The binding site on this phage regulatory CII family protein from Bosea poses a problem of mixed chemistry. Positively charged arginines and lysines line a helix, close to nonpolar leucines and a loop bearing proline and valine. A binder has to accommodate the charges while covering the greasy surface beside them.

Target sequence: MDFSSLDTAEPGFLLLKRASRLLIKAAGGLQAAGEITGRSHEQMRRYGDPVSPESLPVHLAMRLEAECGQPYVTRALAEASGHALRPMQGRGSDGGLPLAFAEATMAGAEFHREVALAKADGVITPNEENAIARAGAKAQAAIGTVLAVVAGAAPPVPPPASPDATPAQDGQVSRPVLRSVGEAGR

The starting design, a 66-residue minibinder: SIEELKDRLADLALDYADEKSDFIYNSAMFLIDEILRLAKKTGDEDAYEFAKDLRKKLKKIKKDNQ

Structure prediction before any mutation:
Amino acid sequence: MDFSSLDTAEPGFLLLKRASRLLIKAAGGLQAAGEITGRSHEQMRRYGDPVSPESLPVHLAMRLEAECGQPYVTRALAEASGHALRPMQGRGSDGGLPLAFAEATMAGAEFHREVALAKADGVITPNEENAIARAGAKAQAAIGTVLAVVAGAAPPVPPPASPDATPAQDGQVSRPVLRSVGEAGR
Amino acid sequence: SIEELKDRLADLALDYADEKSDFIYNSAMFLIDEILRLAKKTGDEDAYEFAKDLRKKLKKIKKDNQ
Repeated sequence: MDFSSLDTAEPGFLLLKRASRLLIKAAGGLQAAGEITGRSHEQMRRYGDPVSPESLPVHLAMRLEAECGQPYVTRALAEASGHALRPMQGRGSDGGLPLAFAEATMAGAEFHREVALAKADGVITPNEENAIARAGAKAQAAIGTVLAVVAGAAPPVPPPASPDATPAQDGQVSRPVLRSVGEAGR
Repeated sequence: SIEELKDRLADLALDYADEKSDFIYNSAMFLIDEILRLAKKTGDEDAYEFAKDLRKKLKKIKKDNQ
């Protein structure tokens, strides 16, 4: 590889740029993201600019993702390495289970359809093999998402024994959790 | 304005890197031609180079996906 200049047309680089641009928009745009990260409006613009070689630093991506609640950059990095991202807890995303189930149902149906079409021929062609593989990978990822959501809500699997795994007070919810987010001028 | 066209082109180019749709490619190429025309007319060298760079990148992505 010639390193005399940055290859900003590399697909992985551009996908990371796309994720950074989406994250900055989700955090409230260039000015809001700059306030969250302590970076200038122009530097934030360059992080999402496909012609700029500057990349959003990982620690700033973490701050932005925590603020907006969406792991755009983290997901892009996982996918670039051949992995799917799944949430560690499903309780805060309870509204996601019906959608995750619907996506898994649709992806599974497409996988079964591709296998059935190939089997009807009696000969699996390379094109059919590729279609089965793509549908299978999509179905596995969708099922993985459902399992991650269910595992966060599944009562029969105890957490590892640890003092930091102490559950919240049983049956006593004495303080309502206010989810208002004040604007931070820093 | 030309800055709005540049912003929309950046979105399309990055979307094309993710989803290699002919529709996205053709839409981006249409915007590139418009930006090049306006940049030449107004003398906006930065917009001109921006559009040229993205044209080169998109053509490379399309070629590599064939």

All structures and binding effects described here are computed, not measured. Each design mutates the best one so far, called the working design. Residues belong to the binder unless identified as the target's.

## Design 1: D18A

D18, in helix 1, rests against target L15 and R18 and forms a salt bridge with that arginine. The model says D18A strengthens the interface, and it enters the working design. A18 retains only the packing against target R18. A small side chain may fit here well enough to outweigh the lost charge pair.

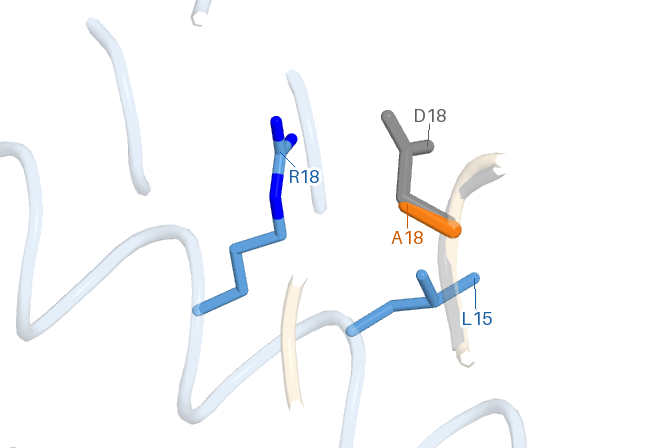
D18A beside target L15 and R18, with the old side chain in gray, the new in orange and target residues in blue. Throughout, dashed lines are the polar contacts of just the one model drawn; the text follows the consensus of the predictions, so the two can differ.

## Design 2: L14I/K60R

L14, in helix 1, nestles among target L14, K17, R18, R21 and P50, while K60, in helix 3, grazes target D7 and A9. Were the binder to take on L14I/K60R, the predicted result would be a large loss of binding, so both are dropped. No reliable bound structure emerges. Isoleucine branches nearer the backbone and may fit poorly, but K60R could also contribute.

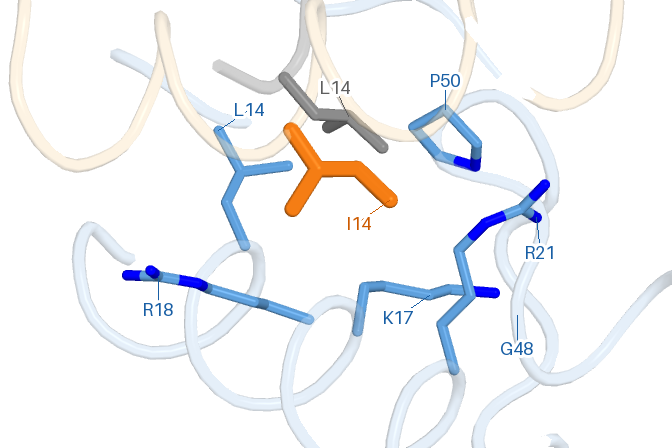
L14I among target L14, K17, R18, R21, G48 and P50.

## Design 3: L54H

L54, in helix 3, lies against target P50 and V51. L54H is predicted to make the binder less potent, and leucine stays. The variant cannot be placed with confidence, but a polar imidazole is probably a poor partner for these nonpolar loop residues.

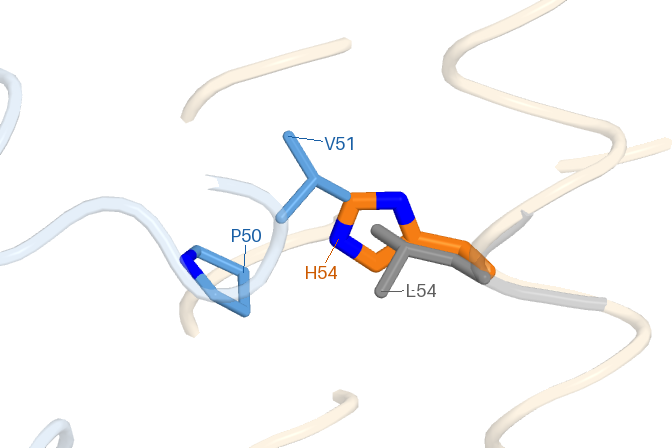
L54H overlaid on the earlier pose, beside target P50 and V51.

## Design 4: D7Q/E19W

In helix 1, D7 makes a salt bridge and a backbone hydrogen bond with target R21, and E19 pairs with target R18. Grafting D7Q/E19W onto the working design greatly loosens its modelled grip, and neither is kept. The new contacts are uncertain. Removing two acids that face arginines is a plausible cause, as is the bulk of tryptophan.

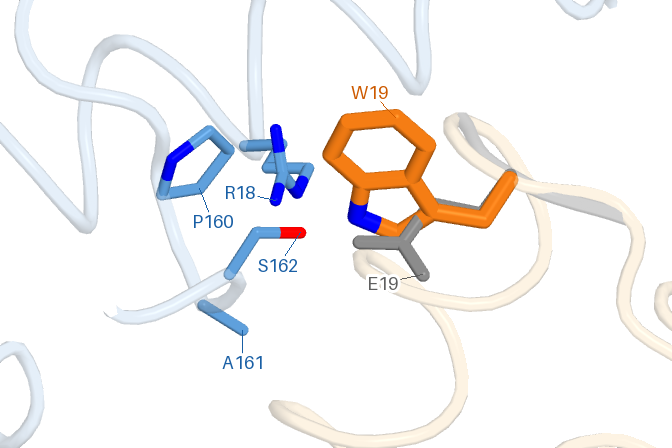
E19W overlaid on the earlier pose, near target R18, P160, A161 and S162.

## Design 5: L14M/F50K

L14 sits between the target's helix and target P50, and F50, in helix 3, touches target V51. The model says L14M/F50K sharply weakens the interface, so the working design stands. It finds no dependable pose. Flexible methionine and charged lysine may each disturb nonpolar packing, though their effects cannot be separated.

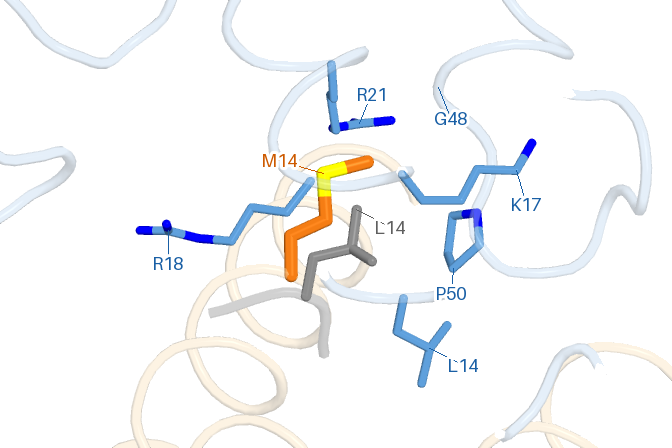
L14M overlaid on the earlier pose, among target L14, K17, R18, R21 and P50.

## Design 6: L54I

L54I replaces the leucine covering target P50 and V51 with its isomer. With this mutation, predicted binding would be about the same, and the working design keeps leucine. I54 covers the same target residues. Set beside L54H, this suggests that nonpolar character matters more here than exact shape.

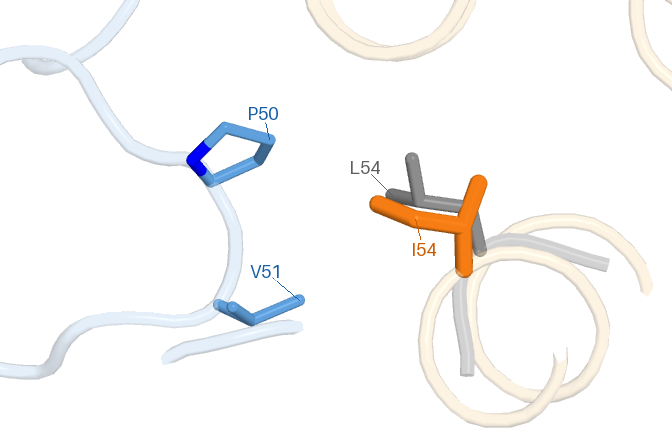
L54I beside target P50 and V51.

## Design 7: L14A/A18F

This pair shortens L14, which reaches across the target's helix to target P50, and enlarges A18, which touches target R18. L14A/A18F is expected to render the binder far less potent and is set aside. The binding geometry is unresolved. Alanine may leave a hollow, and phenylalanine may crowd the arginine.

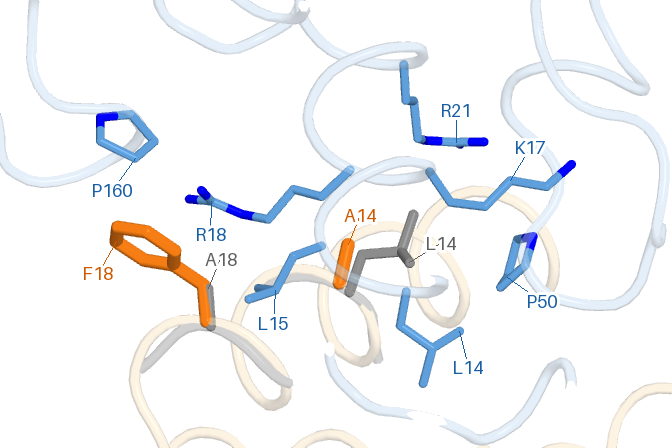
L14A/A18F overlaid on the earlier pose, near target L14, L15, K17, R18, R21 and P50.

## Design 8: D11E/A18V

D11, in helix 1, forms salt bridges with target R21 and K25, and A18 abuts target R18. Adding D11E/A18V greatly loosens the computed grip, so neither carries forward. No trustworthy pose shows why. Both mutations preserve charge while adding size, which points to a problem of fit at either position or both.

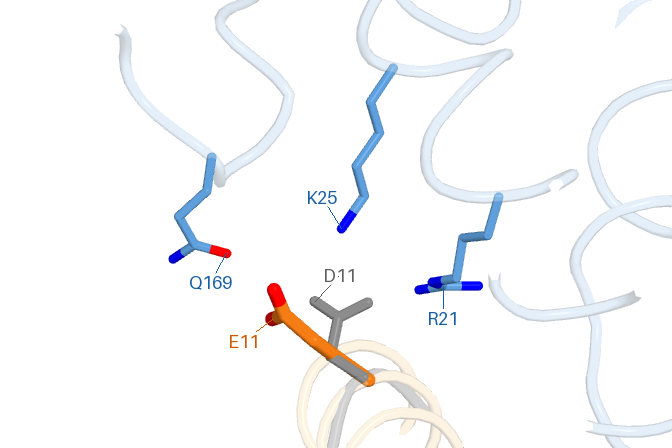
D11E overlaid on the earlier pose, near target R21, K25 and Q169.

## Design 9: L14A

L14A now comes alone, trimming the side chain that meets target L14, K17, R18, R21 and P50. The model says the interface is much weaker, and leucine remains. Again the complex is poorly defined. This mutation is enough to do the damage without A18F, probably because a methyl group cannot fill the space that leucine occupies.

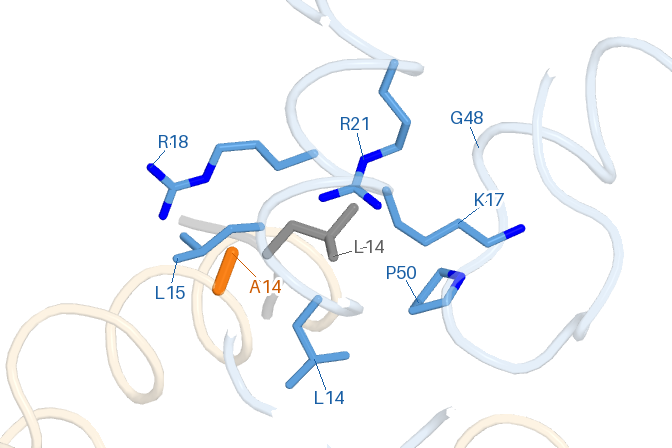
L14A among target L14, L15, K17, R18, R21, G48 and P50.

## Design 10: F50W

F50 contacts V51 in the target's loop. Were the binder to take on F50W, predicted binding would improve, so it joins the working design. W50 still touches target V51 and also lies against target D49, making a hydrogen bond to it. The indole's broader face and NH donor likely explain the gain.

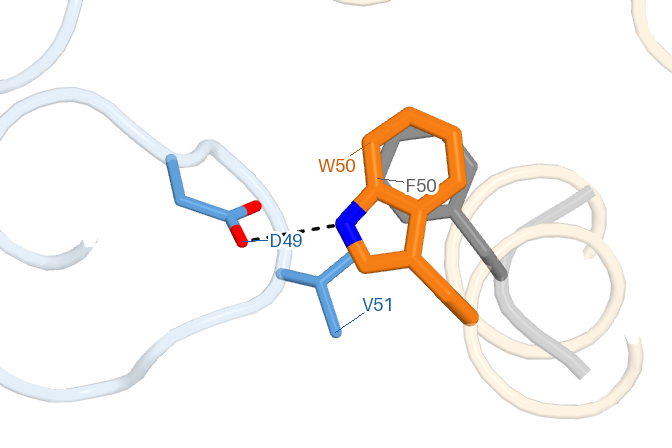
F50W beside target D49 and V51.

## Design 11: L14V/K57R

L14 spans the target's helix and loop, while K57, in helix 3, hydrogen-bonds to target T8 and touches target V51. L14V/K57R is predicted to leave the binder far less potent and is discarded. R57 keeps both partners and adds hydrogen bonds to the backbone of target P50 and V51, but V14 reaches only target K17 and R18. The reduced packing at position 14 seems the likelier cause, although neither mutation is tested alone.

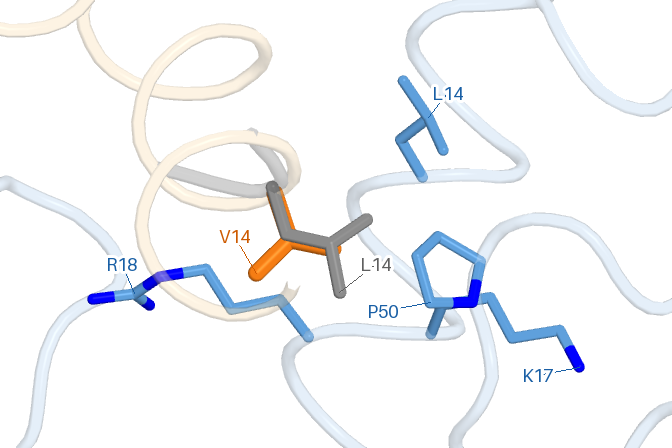
L14V near target L14, K17, R18 and P50, with the old binder overlaid on the new pose.

## Design 12: A10I/D53T

A10, in helix 1, touches target P50, and D53, in helix 3, touches target V51. Grafting A10I/D53T onto the working design improves its modelled grip, and both are kept. I10 reaches target R21 as well as P50, and T53 stays against target V51. Fuller packing, less charge beside the valine, or both may outweigh a new, potentially repulsive approach of K6 to target R45.

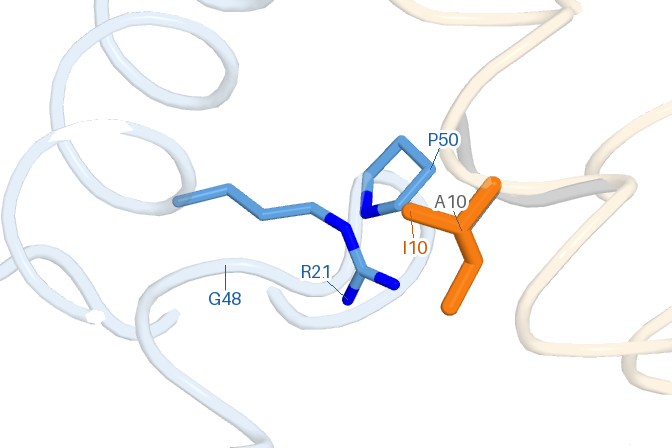
A10I beside target R21, G48 and P50.

## Design 13: K20G

K20 lies in a loop and has no lasting contact with the target. The model says K20G leaves the interface about as strong, and lysine is retained. Glycine makes no persistent contact either, which probably explains the indifference.

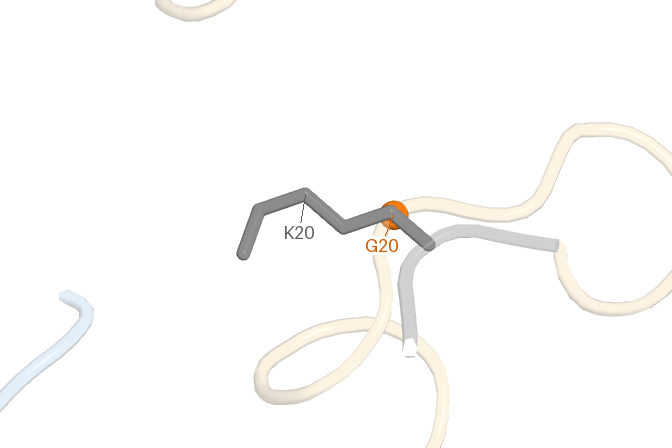
K20G, with no target residue near enough to draw.

## Design 14: D15E/A18V

D15, in helix 1, forms a salt bridge with target R18, which A18 also touches. With D15E/A18V, the predicted result is a large loss of binding, so neither is adopted. E15 keeps the bridge and V18 meets target L15 and R18, but binder L14 loses its packing against target L14. The larger side chains may nudge helix 1 out of place. A18V also features in design 8, but is never isolated.

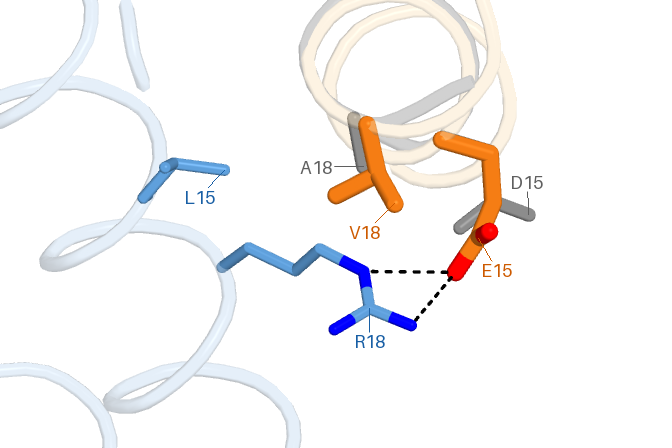
D15E/A18V near target L15 and R18, with the old binder overlaid on the new pose.

## Design 15: S21K/I61V

S21 is a loop residue with no regular target partner, and I61, in helix 3, leans on target L14. S21K/I61V is predicted to render the binder more potent, and both enter the working design. K21 likewise finds no partner, and V61 only brushes target A9 and L14. These contacts do not explain the gain.

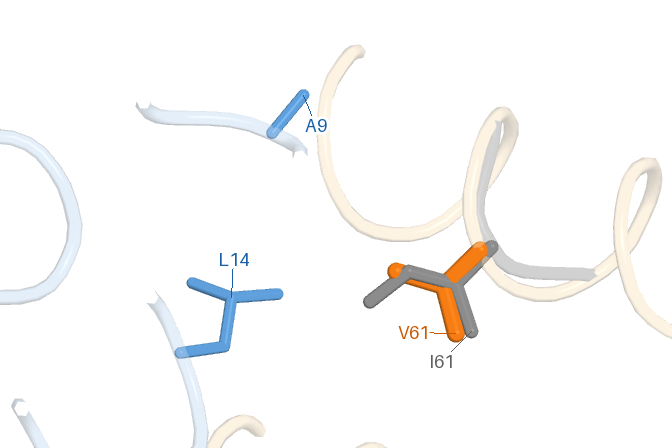
I61V near target A9 and L14, with the old binder overlaid on the new pose.

## Design 16: L14G/D64L

L14 still sits among target L14, K17, R18, R21 and P50, whereas D64, in helix 3, makes no sustained contact. Grafting on L14G/D64L leaves the computed grip about unchanged, and the working design stands. The binder shifts: G14 only skims target L15 and R18, A17 gains target L15, and L64 and V61 settle against target P11. K6 also leaves target R45. This rearrangement may compensate for the missing leucine.

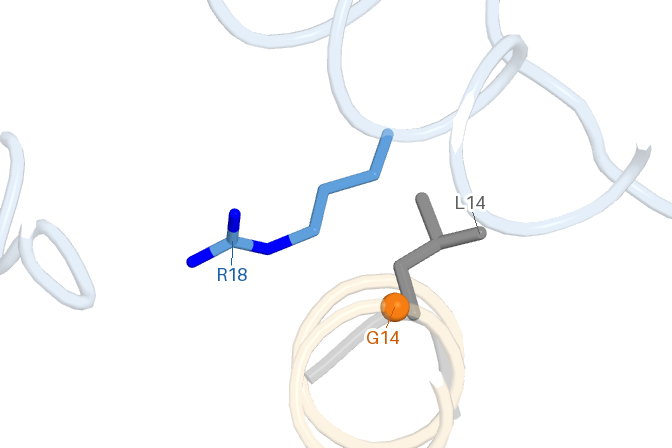
L14G near target R18, with the old binder overlaid on the new pose.

## What this target wants

Design 15 is the best overall. It carries A10I/D18A/S21K/F50W/D53T/I61V, has a confidently modelled interface, and is predicted to bind far better than the start.

Final sequence: SIEELKDRLIDLALDYAAEKKDFIYNSAMFLIDEILRLAKKTGDEDAYEWAKTLRKKLKKVKKDNQ

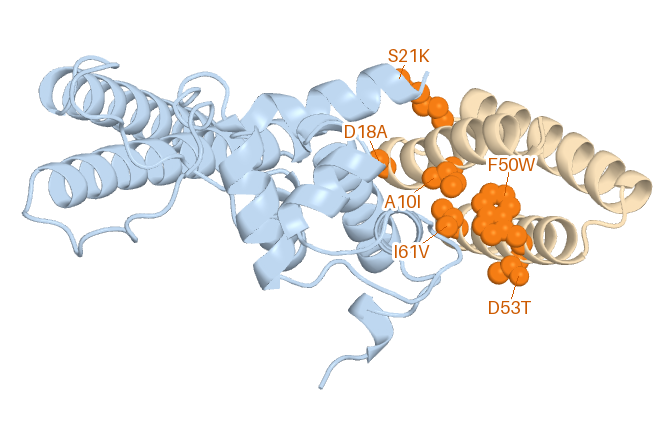
The final complex, with the target in pale blue, the binder in pale orange and mutated side chains as orange spheres.

On helix 1, the predictions favor a nonpolar center bordered by acids. L14 fills the space between the target's helix and loop, with I10 alongside and a small alanine at position 18. D7 pairs with target R21, D11 with target R21 and K25, and D15 with target R18.

On helix 3, they favor leucine or isoleucine at position 54 over target P50 and V51, and tryptophan at position 50, which can both pack and hydrogen-bond to target D49. K57 ties the helix to target T8. A10I/D53T and S21K/I61V are supported only as pairs.

The predictions argue against histidine at position 54 and against replacing L14, a change tolerated only alongside D64L in a shifted pose. More tentatively, since the evidence comes from paired mutations, they discourage adding bulk at position 18 and removing or lengthening the acids at positions 7, 11, 15 and 19.